# Nanobody substitutions against a Nocardia FCD domain-containing protein

The target is an FCD domain-containing protein from Nocardia, and the sequence shown may be a single domain of it. The site spans its N-terminal tip, the helix that follows and a nearby helical patch. All structures and outcomes here come from computation, and none has been measured.

Target: MTWTELHQRTDIVHTVLARAQVDPNDPGLFAGLPDLDRLFGGVDGLLRALANRWDNHLRVKVEQAEFDGKTLVEAYLELAAEQPALRALLDAHTAIGQTTRDRALAR

Starting nanobody: QVQLQESGGGLVQAGGSLRLSCAASGRTESILQVAWFRQTPGKEREFVAAIDWLLGGTLYADSVKGRLTISRGNAKNTVSLQMNVLKPDDTAVYYCAAYVSVDDNKYDYWGQGTQVTVSS

The predicted pose of the binder on its target:
Amino acid sequence: MTWTELHQRTDIVHTVLARAQVDPNDPGLFAGLPDLDRLFGGVDGLLRALANRWDNHLRVKVEQAEFDGKTLVEAYLELAAEQPALRALLDAHTAIGQTTRDRALAR
Amino acid sequence: QVQLQESGGGLVQAGGSLRLSCAASGRTESILQVAWFRQTPGKEREFVAAIDWLLGGTLYADSVKGRLTISRGNAKNTVSLQMNVLKPDDTAVYYCAAYVSVDDNKYDYWGQGTQVTVSS
């Protein structure tokens, strides 16, 4: 992966999250994203990449919560408050997002 | 303006570990992403790992997945690359790079590089 490709991927992610901040159900949420198919494998690939970013960050929050004596639910809620656009996007567009939330809250 | 300073390189035996650090200063609030690249003589820079500055999302090259970990460092405005189970093929100069947005303009900043040498 090249530095230019990293820029292009980062720009797509930030664009979609900015749109989701306004309306996660925007019919144009994924429109006009240059090279989406090549960089992410389309919308499904982008959603998978965003879900993985959430999961990796949540894992770190859970590890910190165990150290700090916080519950898993508290860790999840802190992350959701820090990244509301990402959470809303995942809830609206992926079964993976819903499953991850259900697992965190059940613990 | 963003300045990047790498540290933590050195000589290590195969199977050993090193922790690289990248300290960012200047307009650090404008950073979108930090990445590590590595380069051996006669080759182009190879992507190693990246982290989104605010989102914390990480991405790894397949060649390093499971052995190297990028994270925000303990010190403010730092990024760490934890390097475990090092192999001679990991020998390279490691560069920290930042992708920065100020208003409508995009900028790249690179560190000076730090040498990692893995001996058998």

Numbering runs sequentially along each chain rather than following an antibody scheme. Every candidate is made from, and compared with, the best design so far.

## D108G

D108 in CDR3 packs on target W3 and hydrogen-bonds to both W3 and H7. With glycine there, predicted affinity decreases and no reliable pose emerges. Losing the side chain probably leaves both rings less supported.

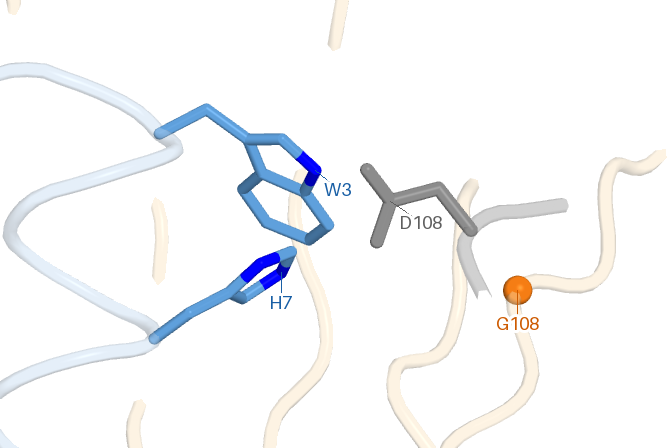
D108G near target W3 and H7, with the old side chain gray, the new one orange and target residues blue. In every panel, a dashed line is a polar contact in that particular model; the discussion ignores those that don't recur across predictions.

## Y99F and D108L

This candidate pairs D108L with Y99F, also in CDR3. Y99 lies against target W3, H7, T10 and D11 and hydrogen-bonds to D11. The result is expected to be a much weaker binder, and its placement is uncertain. Both substitutions remove hydrogen-bonding groups, but their effects cannot be separated.

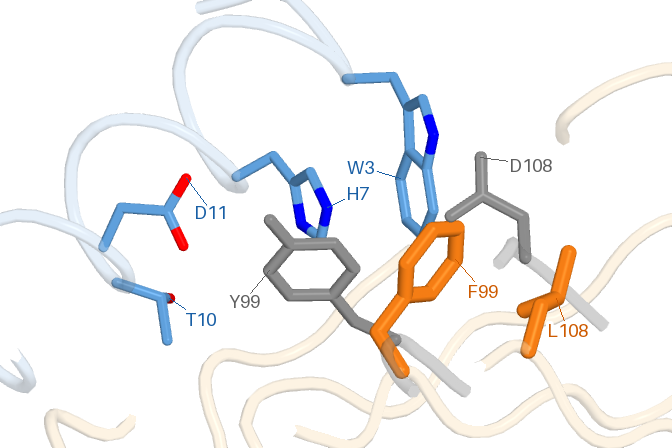
Y99F and D108L with target W3, H7, T10 and D11.

## Y99L

Leucine alone now replaces the tyrosine that spans those four target residues. Predicted affinity decreases sharply, again without a dependable pose. Leucine likely lacks the reach to cover the helix, and it cannot hydrogen-bond to target D11.

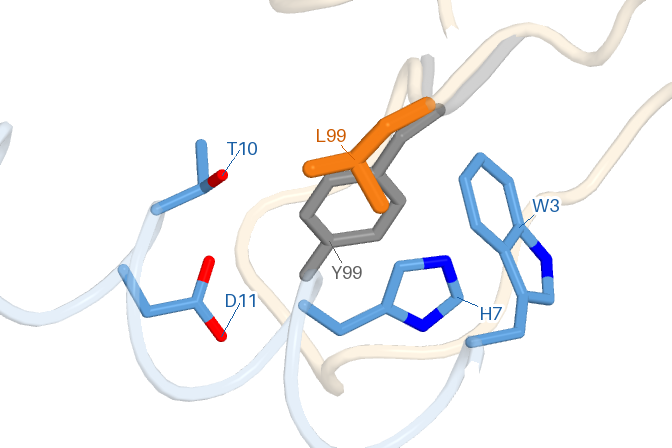
Y99L laid onto the earlier pose, with target W3, H7, T10 and D11.

## L59P

L59 in CDR2 rests on target M1. Proline leaves the score essentially level. It packs on target L6 instead, and gains and losses elsewhere seem to cancel. The starting design remains the reference.

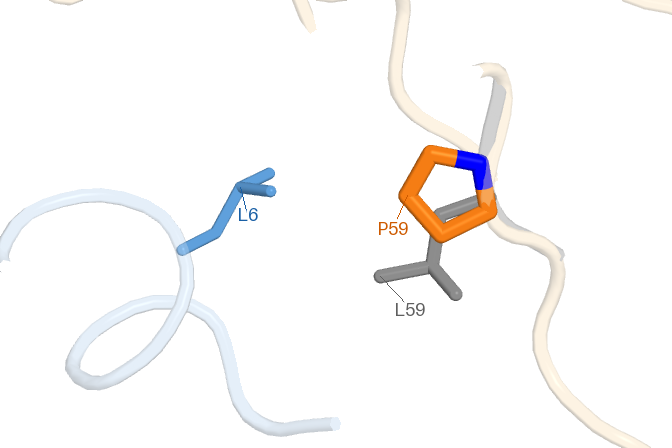
L59P near target L6, with the old binder laid onto the new pose.

## A35M and D52Y

A35 in CDR1 packs on target W3, while D52 in CDR2 forms a salt bridge with target R53. This candidate is far inferior by the score and has no trustworthy pose. Crowding by either larger side chain, or loss of the salt bridge, could be responsible.

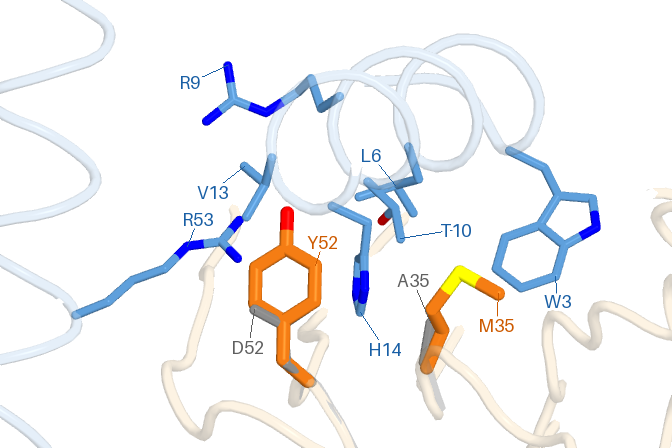
A35M and D52Y laid onto the earlier pose, with target W3, L6, R9, T10, V13, H14 and R53.

## G57T and D108Y

G57 in CDR2 only grazes target R53, and D108 engages target W3 and H7. With both replaced, predicted affinity increases greatly, and this becomes the best design so far.

The pose shifts. T57 packs on target L6, while Y108 packs on W3 and H7 and keeps a hydrogen bond to H7. Framework F47 moves from target M1 and L6 to W3, and binder D52 now hydrogen-bonds to target T10. Tyrosine plausibly suits the two rings by offering both a broad face and a polar group, but neither substitution is tested alone, so the gain belongs to the pair.

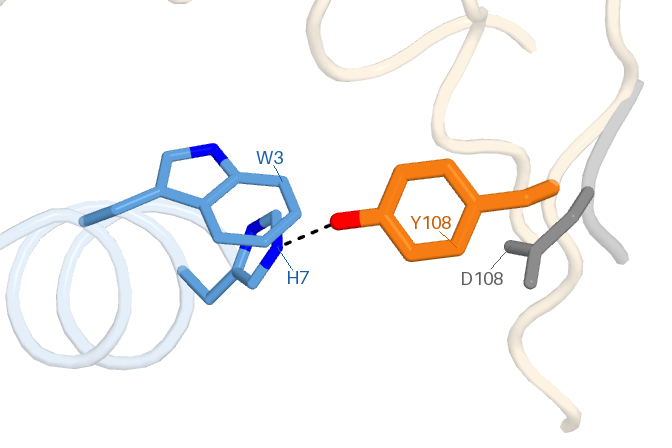
D108Y with target W3 and H7, the old binder laid onto the new pose.

## L55R and L59H

In this pose, CDR2 residue L55 sits among target V13, F40, A49, L50 and R53, and L59 covers target M1, T2, W3 and L6. The candidate is expected to be a far weaker binder, and cannot be placed with confidence. Arginine seems ill suited to a greasy pocket bordered by another arginine, though the histidine may also contribute.

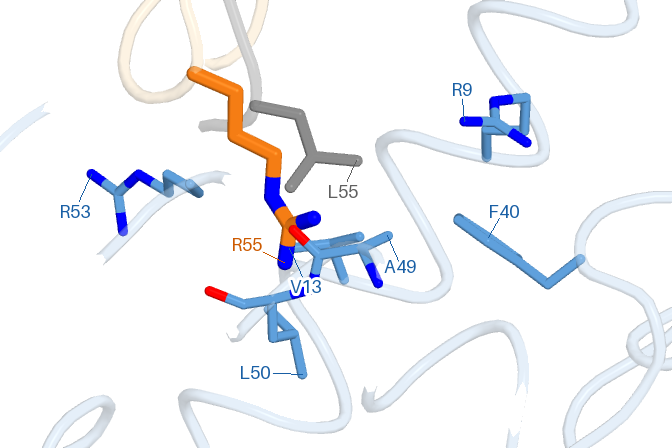
L55R laid onto the earlier pose, with target R9, V13, F40, A49, L50 and R53.

## D52E

Binder D52 hydrogen-bonds to target T10. Lengthening it to glutamate decreases predicted affinity. E52 merely packs on T10, and nearby binder L54 loses target V13 and H14. The charge is unchanged, so geometry is the likely cause.

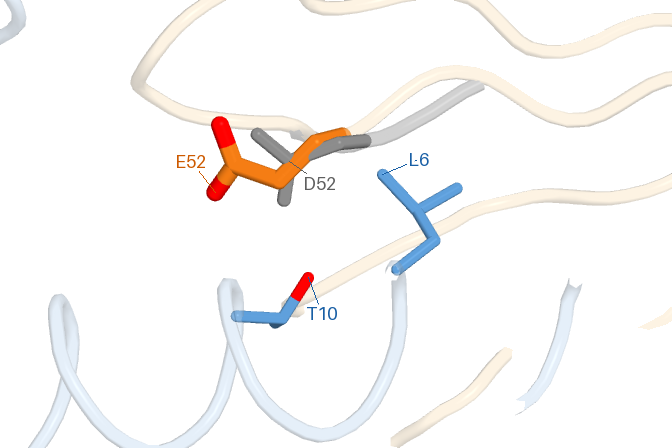
D52E with target L6 and T10.

## G56D

G56 in CDR2 has no lasting contact with the target. Aspartate leaves predicted affinity about where it was, despite a new hydrogen bond to target H57, and is not kept. A polar contact at the rim may gain little over contact with water.

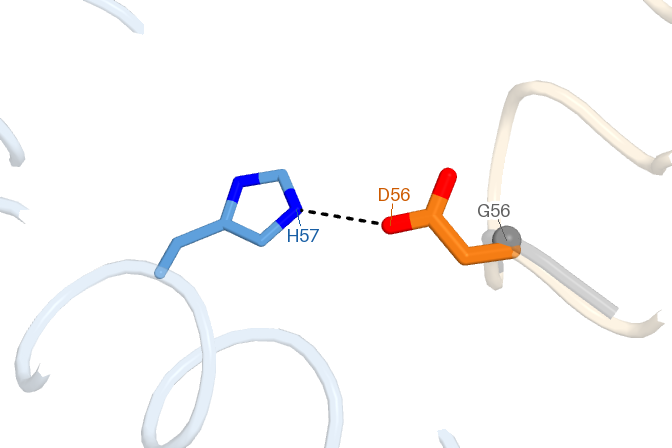
G56D with target H57.

## T58L

T58, also in CDR2, makes no consistent target contact. The leucine candidate is comparable by the score and is set aside. L58 stays clear of the target too, which probably explains the indifference.

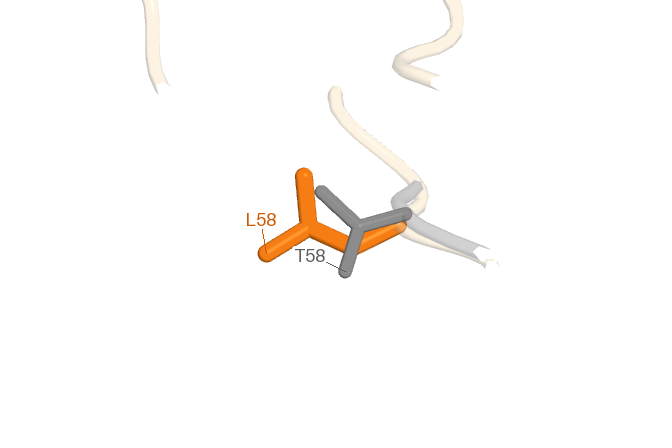
T58L, with no target residue close enough to draw.

## D52A

Alanine replaces the CDR2 aspartate that bonds to target T10. This is expected to be a weaker binder. A52 only brushes target L6 and T10, and binder L54 loses target H14. Since longer and shorter replacements both fall behind, aspartate appears to have the right reach to bond with T10 and position the loop.

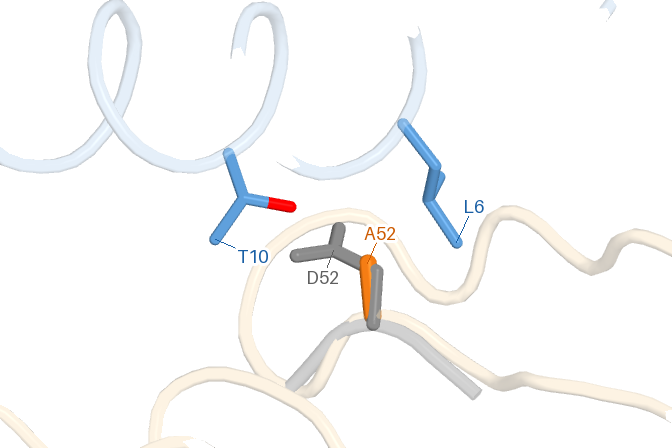
D52A with target L6 and T10.

## Q33I

Q33 in CDR1 currently hydrogen-bonds to target W3 and packs on L6. Isoleucine is superior by the score and is carried forward. It gives up the hydrogen bond but packs on target L6, H7 and T10, suggesting that a branched nonpolar side chain fits this face of the helix better than an amide.

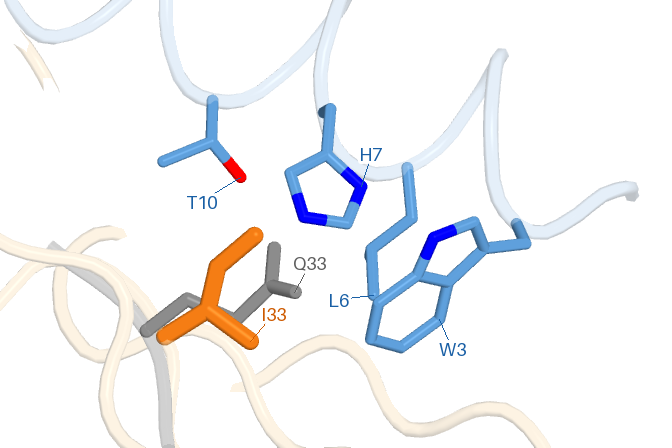
Q33I with target W3, L6, H7 and T10.

## K106R

K106 in CDR3 now makes only glancing contact with target D11 and H14. Arginine brings no appreciable change in predicted affinity and is not adopted. It forms a salt bridge with D11, but framework R72 also comes close to target R53, and that repulsion may offset any benefit.

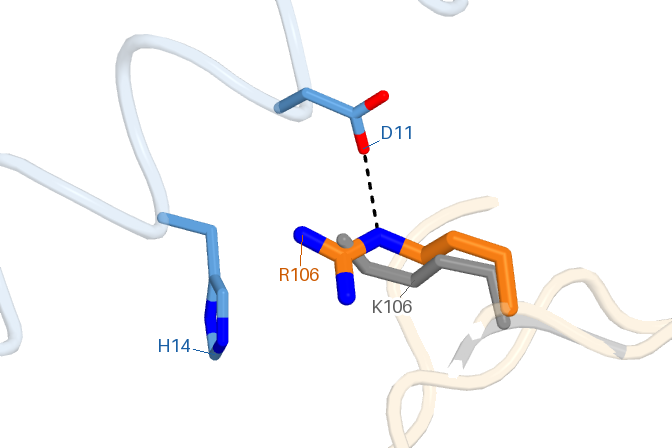
K106R with target D11 and H14.

## Y99L in the updated design

Binder Y99 now packs on target H7 and D11 and still hydrogen-bonds to D11. Leucine is inferior by the score here as well, though less severely than before. It scarcely reaches H7, and binder Y108 also loses its packing on that residue. The two tyrosines may support each other around the target histidine.

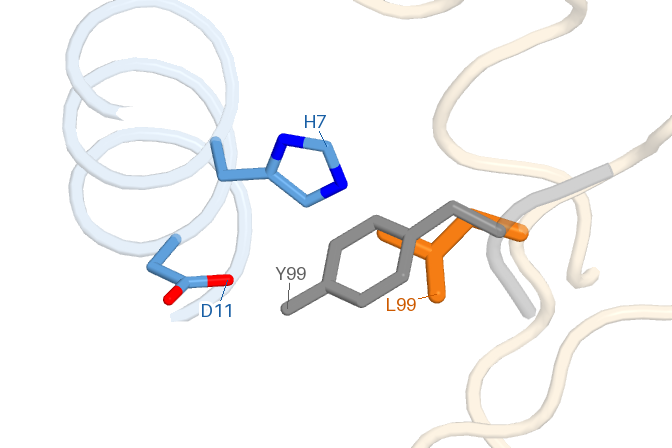
Y99L with target H7 and D11.

## W53L

Binder W53 in CDR2 only skims target R53. The leucine candidate is expected to be a stronger binder and becomes the best design so far. Its contact is just as marginal, so the contacts do not explain the gain.

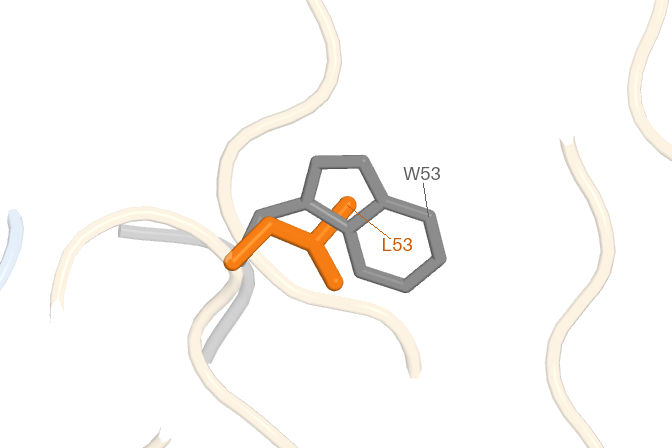
W53L, with no target residue near enough to draw.

## L54I

L54 in CDR2 packs on target V13 and H14, and its backbone hydrogen-bonds to target R53. Predicted affinity holds steady with isoleucine, which preserves all these contacts. Either shape seems acceptable, and leucine stays.

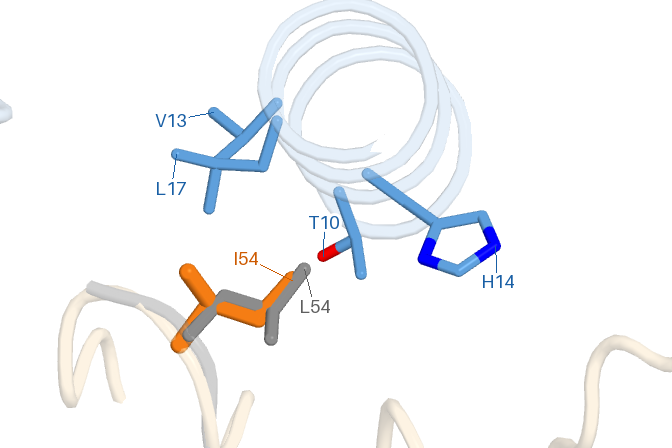
L54I with target T10, V13, H14 and L17.

## L32V

L32 in CDR1 lies against target T10 and H14. Valine decreases predicted affinity. It touches the same residues, so the contacts offer no clear explanation, though the shorter side chain may fill the space less well.

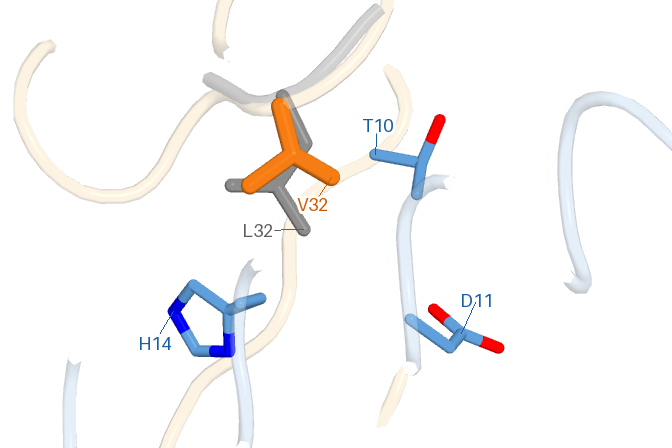
L32V with target T10, D11 and H14.

## G56P

Binder G56 at this stage lightly touches target R53. Proline is neither superior nor inferior by the score and is not retained. It makes no persistent contact, consistent with a tolerant position at the edge of the site.

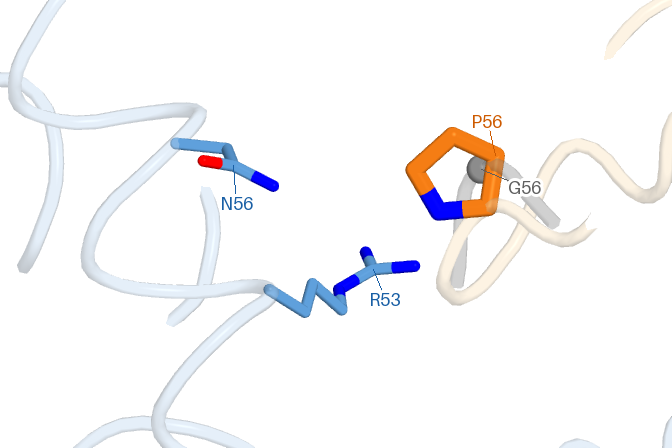
G56P with target R53 and N56.

## L32K and I33V

These CDR1 substitutions replace L32, on target T10 and H14, and I33, on target L6, H7 and T10. Predicted affinity decreases steeply. K32 keeps the same partners, V33 trades target L6 for W3, and binder L59 also loses L6. A charge in a packing position and thinner coverage of L6 are both plausible causes.

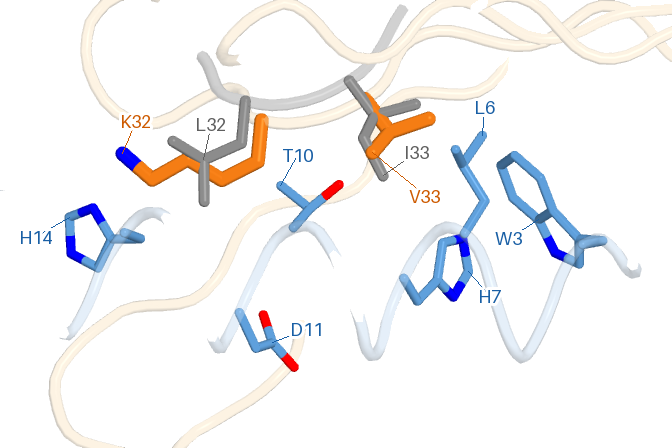
L32K and I33V with target W3, L6, H7, T10, D11 and H14.

## The resulting design

The best design overall carries Q33I, W53L, G57T and D108Y. It has a confidently modelled interface and is expected to be a much stronger binder than the starting nanobody.

Final nanobody: QVQLQESGGGLVQAGGSLRLSCAASGRTESILIVAWFRQTPGKEREFVAAIDLLLGTTLYADSVKGRLTISRGNAKNTVSLQMNVLKPDDTAVYYCAAYVSVDDNKYYYWGQGTQVTVSS

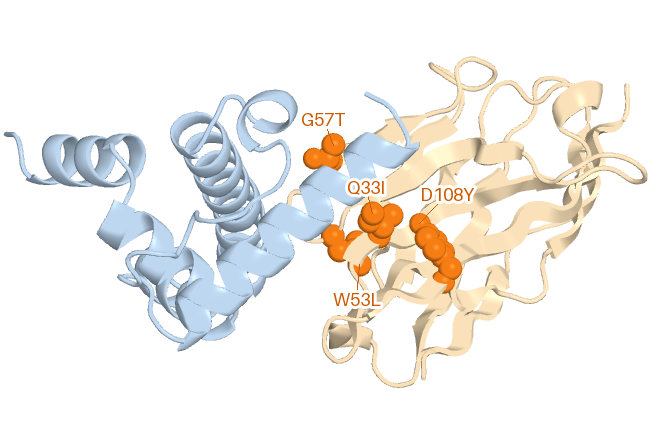
The final complex, with the target pale blue, the binder pale orange and side chains that differ from the start as orange spheres.

## What this target wants from a binder

The predictions favor close, largely nonpolar coverage of the target's first helix. Binder A35, F37, F47, L59 and Y108 surround target W3, while I33, T57 and L59 cover target L6. Tyrosines at binder positions 99 and 108 combine ring packing with hydrogen bonds to target D11 and H7, although Y108's advantage is seen only together with T57.

Farther along, the models prefer leucine at binder position 32 against target T10 and H14, isoleucine at 33 and aspartate at 52. Leucine or isoleucine serves at 54, and L55 fills the target's hydrophobic patch around F40 and L50. Leucine outranks tryptophan at 53 for unclear reasons.

The predictions argue against shortening binder residues 32, 99 or 108, or resizing 52. Positive charge at 32 or 55 and extra bulk at 35 are suspect, but appear only in paired substitutions. The changes tried at 56, 58 and 106 make little predicted difference, even when they add a hydrogen bond or salt bridge.